# Mutating a nanobody against a DUF4258 protein

The target was a DUF4258 domain-containing protein from an unclassified member of the archaeal group Candidatus Micrarchaeota, and the sequence used may be just one domain of it.

Target sequence: MSVELTNFVKILKSKERKIAYTKHAPKRAETRSMSLGIFESDIKNETPVAVVEQKCESLGERKFDVYYRQASGLYHRYVIVLNETIRLITLMRISKDLQKNLVRKR

The site centred on the target strand running from Val49 to Glu53 and the loop that follows, Gln54 to Cys56. Neighbouring strands supplied Arg62, Tyr67 and Tyr75, and a helix near the N-terminus added Glu4 and Phe8.

The binder was a nanobody of 123 residues, numbered sequentially along the chain rather than by an antibody scheme.

Starting design: QVQLQESGGGLVQAGGSLRLSCTTSGLTLDNYALSWFRQAPGEEREFVGAILGLLDITDYADSVKGRFTISRDNAKNTFYLQMNSLKTEDTAVYYCAAFRGLFLSYRSRPDYWGQGTQVTVSS

In silico complex, binder last:
Amino acid sequence: MSVELTNFVKILKSKERKIAYTKHAPKRAETRSMSLGIFESDIKNETPVAVVEQKCESLGERKFDVYYRQASGLYHRYVIVLNETIRLITLMRISKDLQKNLVRKR
Amino acid sequence: QVQLQESGGGLVQAGGSLRLSCTTSGLTLDNYALSWFRQAPGEEREFVGAILGLLDITDYADSVKGRFTISRDNAKNTFYLQMNSLKTEDTAVYYCAAFRGLFLSYRSRPDYWGQGTQVTVSS
């Protein structure tokens, strides 16, 4: 695990933060057949494999795309905003088909 | 002694396509967020997209999603920006860059930059 990802986990846990949801995030999870419980377990118990910080115009807030491995070639992307809470904006499955595509691109 | 060098810039008509290459030396591509930025005259340099290490996780600015694709070729130590459906607002100097590790942030500076290549999209 890289030093940068370790630092992100430290930022995430620098305050005791409650998890919150935007008004529409639970419906997005339902529509995409994704579990908010898995999101909560990932945030609490797992280390992300990659993190991208997005520009955020709101003062005192930081916005991140965080990627958690679920299985071989399968990841969840969570878009979160950090302030006094961890607020889930949206979630999506990411499937890694690139191994087959890389073989064909030669 | 890490070096990054862009190539493939030029003049293209709106609606056209162009592929940029970033040739690297001194990098193990799997360990970096390999990224593209652009800067139009009088504007700040803006993030275009990145491909993150061995996992090939990609992320793109909203303005280019669906039109631009980043890929890499470890055997050639090169990564690419494929630009399709080009618009005049895509006119800029394009830079390749690399962030050490699989953590990409606009608050962090890339560890390495290329020299830049001009892309001009005419109407």
């Amino acid at each position: 695990m890289s030093v940068e990802l370790t630092n992100f986990v430290k930022i995430l846990k620098s305050k005791e933060r409650k998890i919150a949801y935007t008004k529409h995030a639970p419906k997005r999870a339902e529509t995409r057949s994704m579990s908010l419980g898995i999101f909560e377990s990932d945030i609490k118990n797992e280390t992300p494999v990659a993190v991208v910080e997005q520009k955020c115009e709101s003062l005192g807030e930081r916005k991140f795309d965080v990627y958690y491995r679920q299985a071989s070639g399968l990841y969840h992307r969570y878009v979160i905003v950090l302030n006094e809470t961890i607020r889930l904006i949206t979630l999506m499955r990411i499937s890694k088909d690139l191994q087959k595509n890389l073989v064909r691109k030669r | 002694q890490v070096q990054l060098q862009e190539s493939g810039g030029g003049l293209v008509q709106a609606g056209g396509s162009l592929r940029l290459s970033c040739t690297t030396s001194g990098l193990t591509l799997d360990n970096y967020a390999l990224s593209w930025f652009r800067q139009a005259p009088g504007e700040e340099r803006e993030f275009v997209g990145a491909i993150l290490g061995l996992l090939d996780i990609t992320d793109y600015a909203d303005s280019v999603k669906g039109r631009f694709t980043i890929s890499r070729d470890n055997a050639k130590n090169t990564f690419y920006l494929q630009m399709n459906s080009l618009k005049t607002e895509d006119t800029a100097v394009y830079y390749c860059a690399a962030f050490r590790g699989l953590f990409l942030s606009y608050r962090s500076r890339p560890d390495y930059w290329g020299q830049g290549t001009q892309v001009t999209v005419s109407s």

At the outset, its CDR3 ran alongside the central target strand, pairing backbone to backbone with Val51 and Glu53, while CDR2 laid aliphatic side chains against the target's Val49, Val52, Tyr67 and Tyr75. Every structure and outcome here was computed, and nothing was measured at the bench. Each mutant was built on the running best and compared with it.

## 1. Phe103Ile

Phe103, in the binder's CDR3, rested against the target's Glu4, Phe8 and Val51. With Phe103Ile in place, the binder was predicted to underperform the running best, which remained the starting design.

Isoleucine still touched Glu4 and Val51 but no longer reached Phe8. The shorter, branched side chain probably could not bridge strand and helix as the ring had.

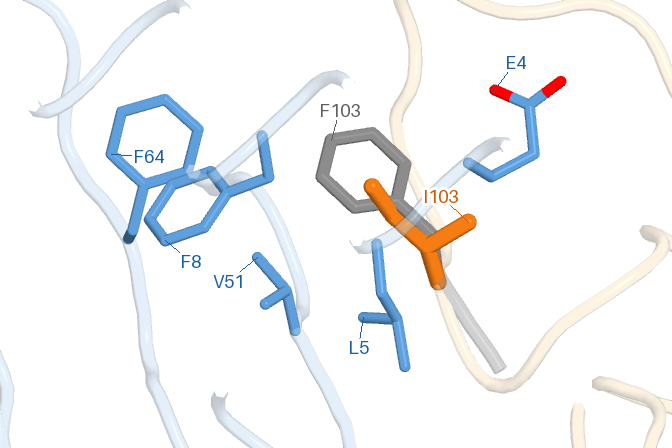
Phe103Ile near target Glu4, Phe8 and Val51, with the old side chain in gray, the new one in orange and the target's residues in blue. Here and below, any dashes link polar atoms that lie close in one sampled model; some don't hold up in repeat predictions, and the text doesn't count them.

## 2. Phe103Tyr/Leu104Ile

This mutant changed the same ring and its CDR3 neighbour, Leu104, which lay against target Val52 and made backbone hydrogen bonds to Val51 and Glu53. With the running best as the baseline, Phe103Tyr/Leu104Ile raised predicted affinity, and both mutations were carried forward.

The new residues kept their predecessors' contacts, but the pose shifted, bringing the binder's framework Phe47 onto target Val52 and Gln54, and its Leu52 onto target Tyr67. Tyrosine preserves the ring, and β-branched isoleucine suits an extended backbone. Either might have encouraged the broader fit, so neither can take the credit alone.

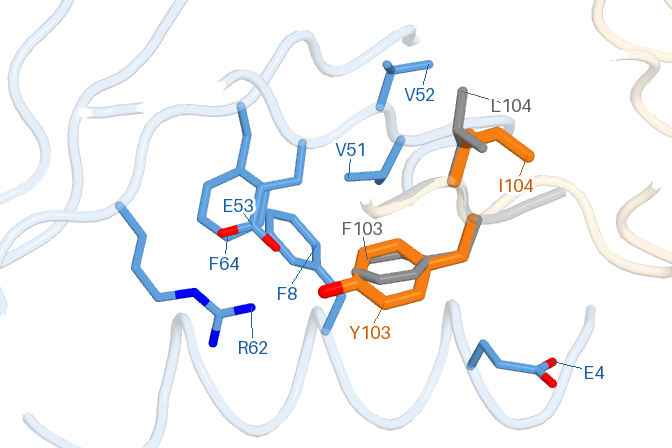
Phe103Tyr/Leu104Ile with target Glu4, Phe8, Val51, Val52 and Glu53.

## 3. Gly53Pro/Leu102His

The binder's Gly53, in CDR2, had no steady contact with the target. Its Leu102, in CDR3, sat against target Ala50 and paired its backbone with Val51. The takeaway for Gly53Pro/Leu102His was that predicted binding deteriorated sharply, and the pair was dropped.

No reliable binding arrangement emerged. Proline could have distorted CDR2, or the polar histidine could have suited the small apolar patch at Ala50 poorly; this mutant could not distinguish the two.

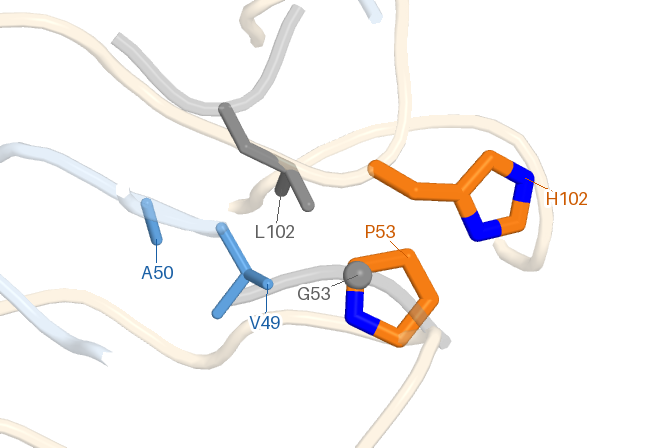
Gly53Pro/Leu102His, superimposed on the running best, with the binder's position 102 shown near target Val49 and Ala50.

## 4. Ala33Thr

Ala33 lay in the binder's CDR1 and made no lasting contact with the target. Following Ala33Thr, modelled binding was greatly reduced, so alanine stayed.

Threonine did not engage the target either, yet the pose moved. Binder Phe47 came off target Val52 and Gln54, and binder Leu52 came off Tyr67. I would suspect an indirect effect, with the larger side chain crowding the residues that form the binding surface.

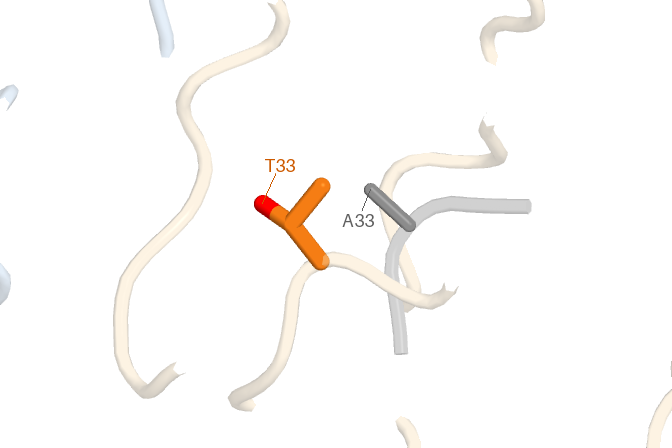
Ala33Thr, with no target residue close enough to be drawn.

## 5. Gly53Pro

Here the CDR2 glycine, which had no regular partner on the target, was changed on its own. The predicted outcome for Gly53Pro was a large loss of affinity, and it was not kept.

Again the complex could not be modelled with confidence. Proline was therefore enough to do the damage, which left histidine's part in the third mutant unknown. Glycine allows backbone angles that proline forbids, and CDR2 may have needed them.

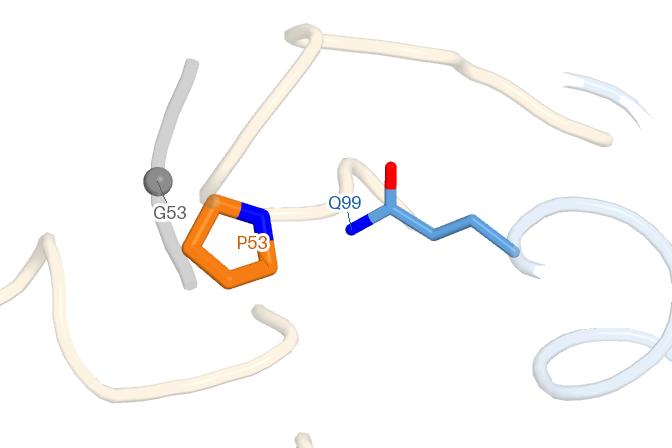
Gly53Pro with target Gln99.

## 6. Tyr106Ser

The binder's Tyr106, in CDR3, lay across target Glu53, Gln54 and Lys55, where the strand runs into the loop. With Tyr106Ser in place, the binder was predicted to fall far short of the running best, so tyrosine stayed.

The mutant had no convincing placement on the target. Serine retains a hydroxyl but lacks the broad ring, which probably supplied the packing surface for this stretch.

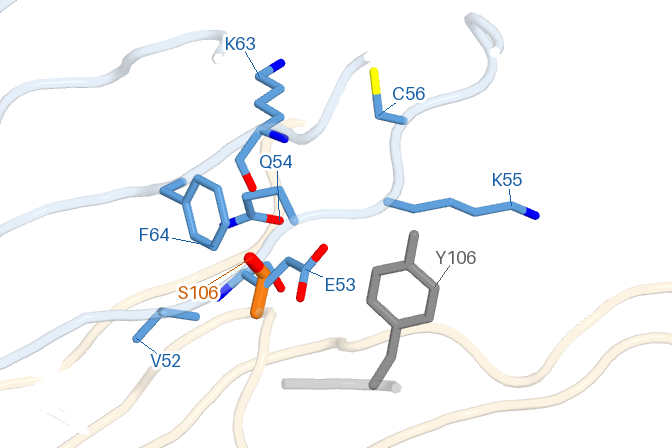
Tyr106Ser, superimposed on the running best, with target Glu53, Gln54, Lys55 and Cys56.

## 7. Ser105Asp

Ser105, in the binder's CDR3, nestled against target Glu53 and hydrogen-bonded to it. Relative to the running best, Ser105Asp lowered predicted affinity steeply and was discarded.

The nanobody took up a different pose, in which the aspartate merely grazed the target's Leu102. In the original pose it would have placed one carboxylate beside another, so repulsion from Glu53 is the likely explanation.

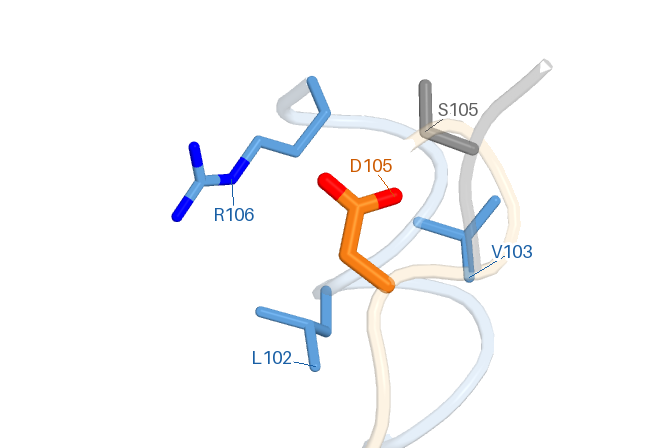
Ser105Asp, with the running best superimposed, near the target's Leu102, Val103 and Arg106.

## 8. Thr58Ile

The binder's Thr58, in CDR2, made a backbone hydrogen bond to target Arg77 and also hydrogen-bonded to Gln99. The takeaway for Thr58Ile was that predicted binding improved, and this mutant became the running best.

Ile58 made a backbone hydrogen bond to Gln99, and the link to Arg77 was gone. These contacts do not explain the gain. Isoleucine keeps threonine's β-branch, and the result suggests that the hydroxyl was dispensable.

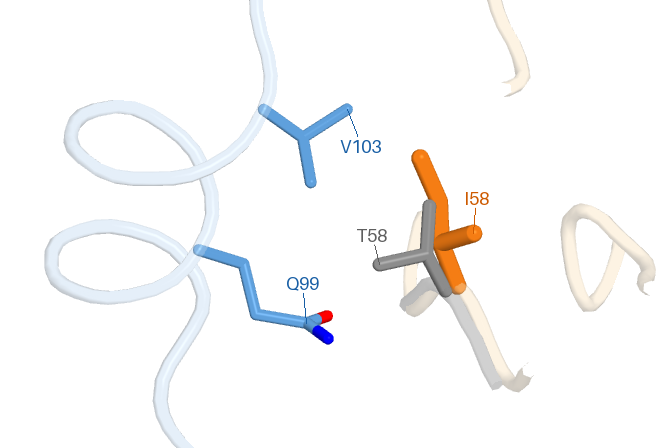
Thr58Ile with target Gln99 and Val103.

## 9. Tyr106Lys

This mutation put a long, positively charged side chain in place of the CDR3 ring covering target Glu53, Gln54 and Lys55. Following Tyr106Lys, computed binding was much reduced, and the running best stood.

The binder docked differently, with Lys106 against the target's Leu102 and paired with its backbone. A lysine might have been expected to find Glu53, but it would also have neighboured target Lys55. As with serine, the simplest reading is that the flat ring was missed.

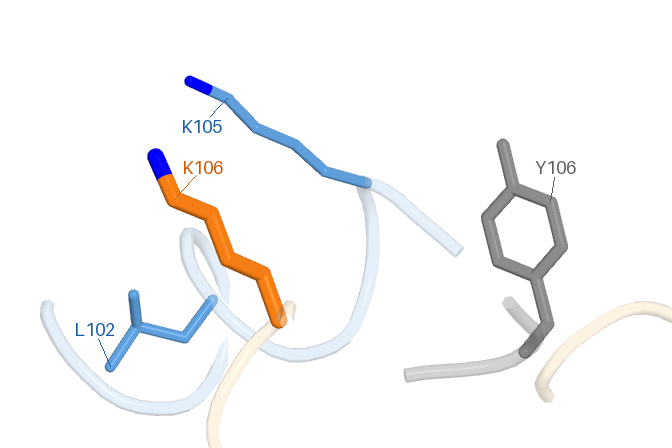
Tyr106Lys, with the running best superimposed, near the target's Leu102 and Lys105.

## 10. Ile57Glu/Leu102Gly

The binder's Ile57, in CDR2, was tucked against target Tyr67, Tyr75 and Ile94, while its Leu102 covered Ala50 and paired with the Val51 backbone. For Ile57Glu/Leu102Gly, the prediction was a severe loss of affinity, and neither mutation was kept.

No trustworthy complex was obtained. Glutamate would bring a charge into a largely hydrophobic cluster, and glycine would remove the cover on Ala50 and loosen the paired backbone. Either or both could have been responsible.

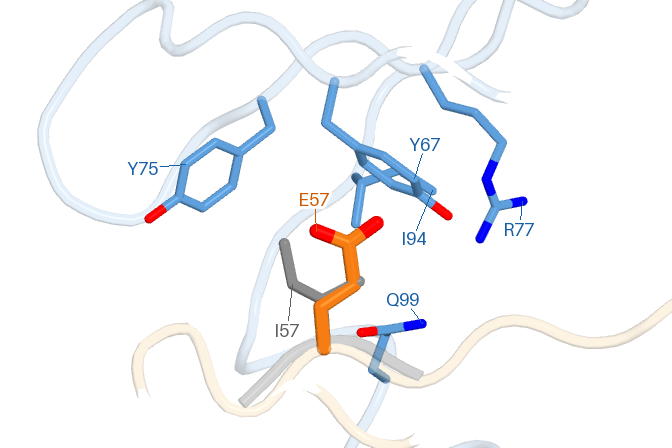
The Ile57Glu mutation, superimposed on the running best, with target Tyr67, Tyr75 and Ile94.

## 11. Leu55Val/Asp59Leu

Both positions lay in the binder's CDR2. Leu55 touched target Val49 and Tyr75. Asp59 touched Val52, Asp65 and Tyr67, hydrogen-bonding to the tyrosine despite the like charge of Asp65. With Leu55Val/Asp59Leu in place, the binder was predicted to underperform the running best by a wide margin, and the pair was set aside.

Val55 kept the leucine's partners, but Leu59 held only Val52. As the pose shifted, binder Glu46 left target Lys55, binder Phe47 left Val52 and Gln54, and binder Asp111 approached the similarly charged Glu4. Losing the bond to Tyr67 may have cost more than relieving the repulsion gained, although the shorter Val55 could also have contributed.

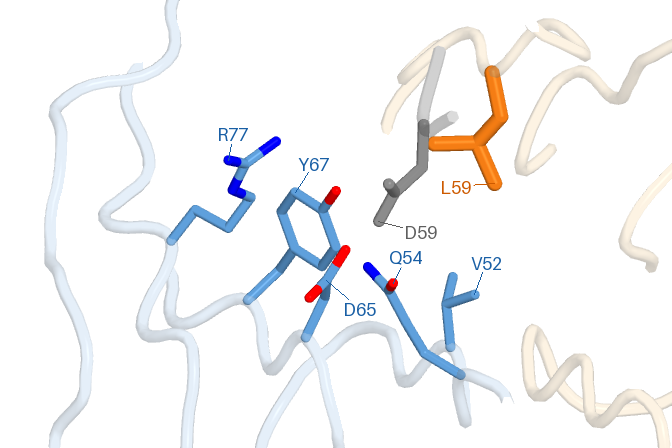
The Asp59Leu mutation with target Val52, Asp65 and Tyr67.

## 12. Tyr106Ser

Serine was tried again in place of the tyrosine lying on target Glu53, Gln54 and Lys55, now in a binder carrying Ile58. Against this running best, Tyr106Ser lowered predicted affinity drastically and was rejected.

This time there was a pose to inspect, a displaced one in which Ser106 had no steady target contact. The binder's Leu52, Leu55 and Arg107 also lost their packing against target Val52, Val49 and Glu53, respectively. The ring thus appeared to help seat CDR2 as well as its own loop.

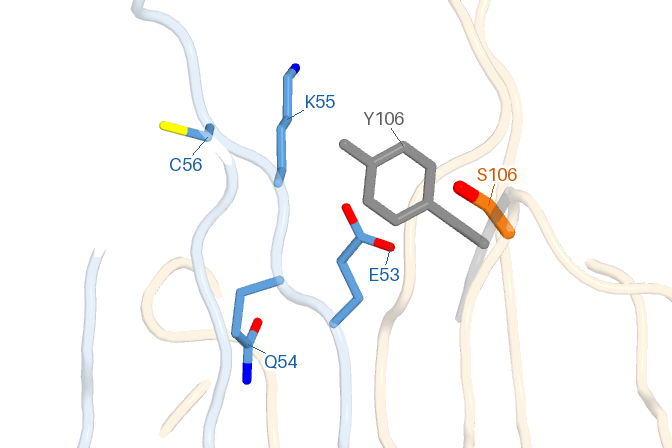
Tyr106Ser with target Glu53, Gln54, Lys55 and Cys56.

## 13. Leu52Met/Leu102Ala

The binder's Leu52, in CDR2, lay against target Val52 and Tyr67, and its Leu102 sat on Ala50 while pairing with Val51. The takeaway for Leu52Met/Leu102Ala was that predicted binding deteriorated badly, so both leucines stayed.

The binding mode could not be assigned with confidence. Both replacements are apolar, but methionine is more flexible and alanine much smaller, so shape may have mattered as well as hydrophobicity. Their separate effects were unresolved.

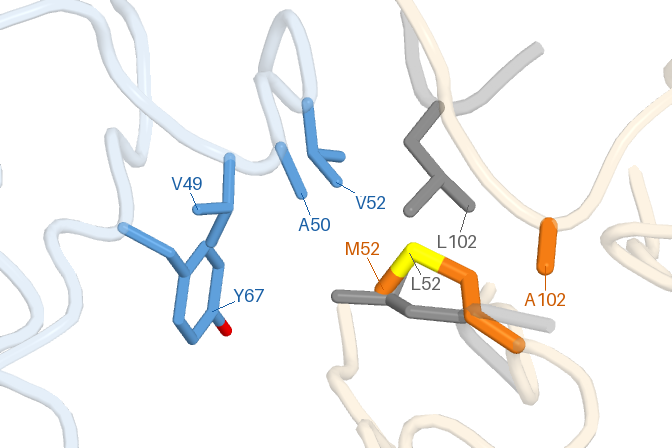
Leu52Met/Leu102Ala, superimposed on the running best, with target Val49, Ala50, Val52 and Tyr67.

## 14. Ile104Val/Ser105Phe

In the binder's CDR3, Ile104 paired its backbone with target Val51 and Glu53, and Ser105 hydrogen-bonded to Glu53. Following Ile104Val/Ser105Phe, modelled binding was reduced, and the running best was retained.

Val104 preserved the pairing. Phe105 gave up the hydrogen bond and settled among target Glu4, Leu5, Phe8, Val51 and Phe64. In the shifted pose, binder Tyr103 left Glu4 and Phe8 for Val49 and Ala50, and binder Tyr106 gained a backbone hydrogen bond to Glu53, while Arg107 stopped packing there. The new ring seems to have competed with Tyr103 for one patch, though the valine's share in the outcome is unknown.

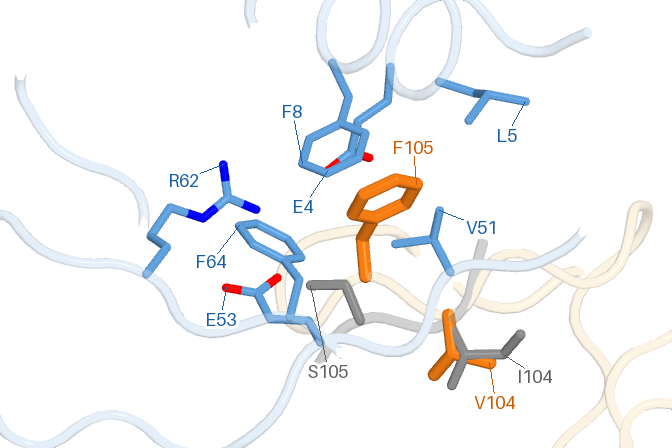
Ile104Val/Ser105Phe with target Glu4, Leu5, Phe8, Val51, Glu53 and Phe64.

## 15. Leu54Trp

Leu54, in the binder's CDR2, only brushed target Lys96. For Leu54Trp, the predicted outcome was essentially no change in affinity, and leucine was kept.

Tryptophan made the same glancing contact. The position probably lay at the rim of the interface, with room for a large ring but little for it to grip.

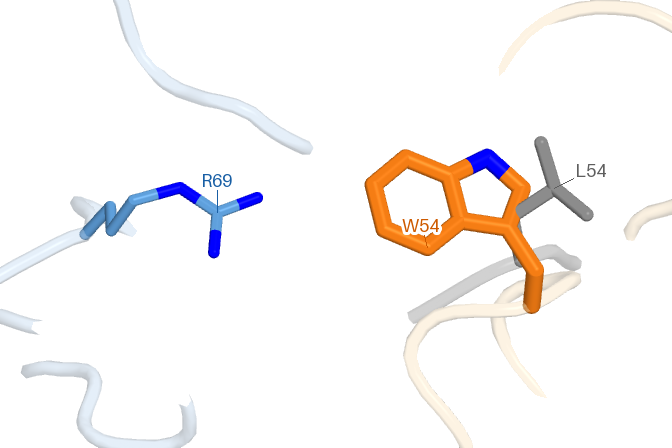
Leu54Trp with target Arg69.

## 16. Arg107Phe

The binder's Arg107, in CDR3, leaned on target Glu53 and formed a salt bridge with it, close to the positive charge of target Arg62. With Arg107Phe in place, the binder was predicted to do far worse than the running best, so arginine stayed.

Phenylalanine hardly reached Glu53, and the pose moved, separating binder Glu46 from target Lys55 and binder Phe47 from Val52 and Gln54. The salt bridge was probably worth more than the repulsion from Arg62 cost.

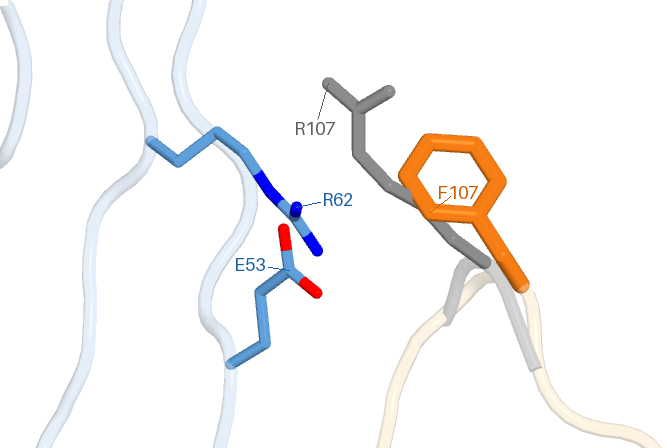
Arg107Phe with target Glu53 and Arg62.

## The final design

The best design overall was the eighth mutant, which differed from the start by Thr58Ile/Phe103Tyr/Leu104Ile. It was predicted to bind far better than the starting nanobody, with a confidently modelled interface.

Final sequence: QVQLQESGGGLVQAGGSLRLSCTTSGLTLDNYALSWFRQAPGEEREFVGAILGLLDIIDYADSVKGRFTISRDNAKNTFYLQMNSLKTEDTAVYYCAAFRGLYISYRSRPDYWGQGTQVTVSS

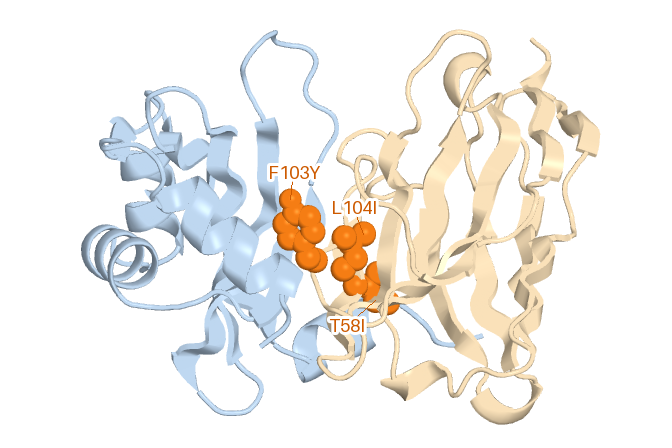
The whole final complex, with the target in pale blue, the binder in pale orange and the side chains that differ from the start as orange spheres.

## What this target wants from a binder

The predictions favored a CDR3 that pairs with target Val51 and Glu53 through the backbone of binder positions 102 and 104. The best design had leucine and isoleucine there, although neither was varied alone. Position 103 favored an aromatic ring reaching target Phe8, and position 106 a tyrosine across Glu53, Gln54 and Lys55. Target Glu53 was best served by a small, neutral hydrogen-bonding residue at binder position 105 and an arginine at 107.

In CDR2, the favored design set aliphatic side chains at 52, 55 and 57 against target Val49, Val52, Tyr67, Tyr75 and Ile94, with binder Asp59 hydrogen-bonded to Tyr67. The evidence for these came from paired mutations and is less certain. Isoleucine was preferred to threonine at 58, while 54 accepted leucine or tryptophan. Contact between framework Phe47 and target Val52 and Gln54 appeared with the first predicted gain and vanished in several of the large losses.

The predictions argued against an acid beside target Glu53, serine or lysine at binder position 106, and, more tentatively, a second ring competing with Tyr103. They also disfavored giving up the salt bridge or hydrogen bond of a charged residue just because a like charge lay nearby. Even away from direct contact, they favored keeping the binder's Ala33 small and its Gly53 flexible.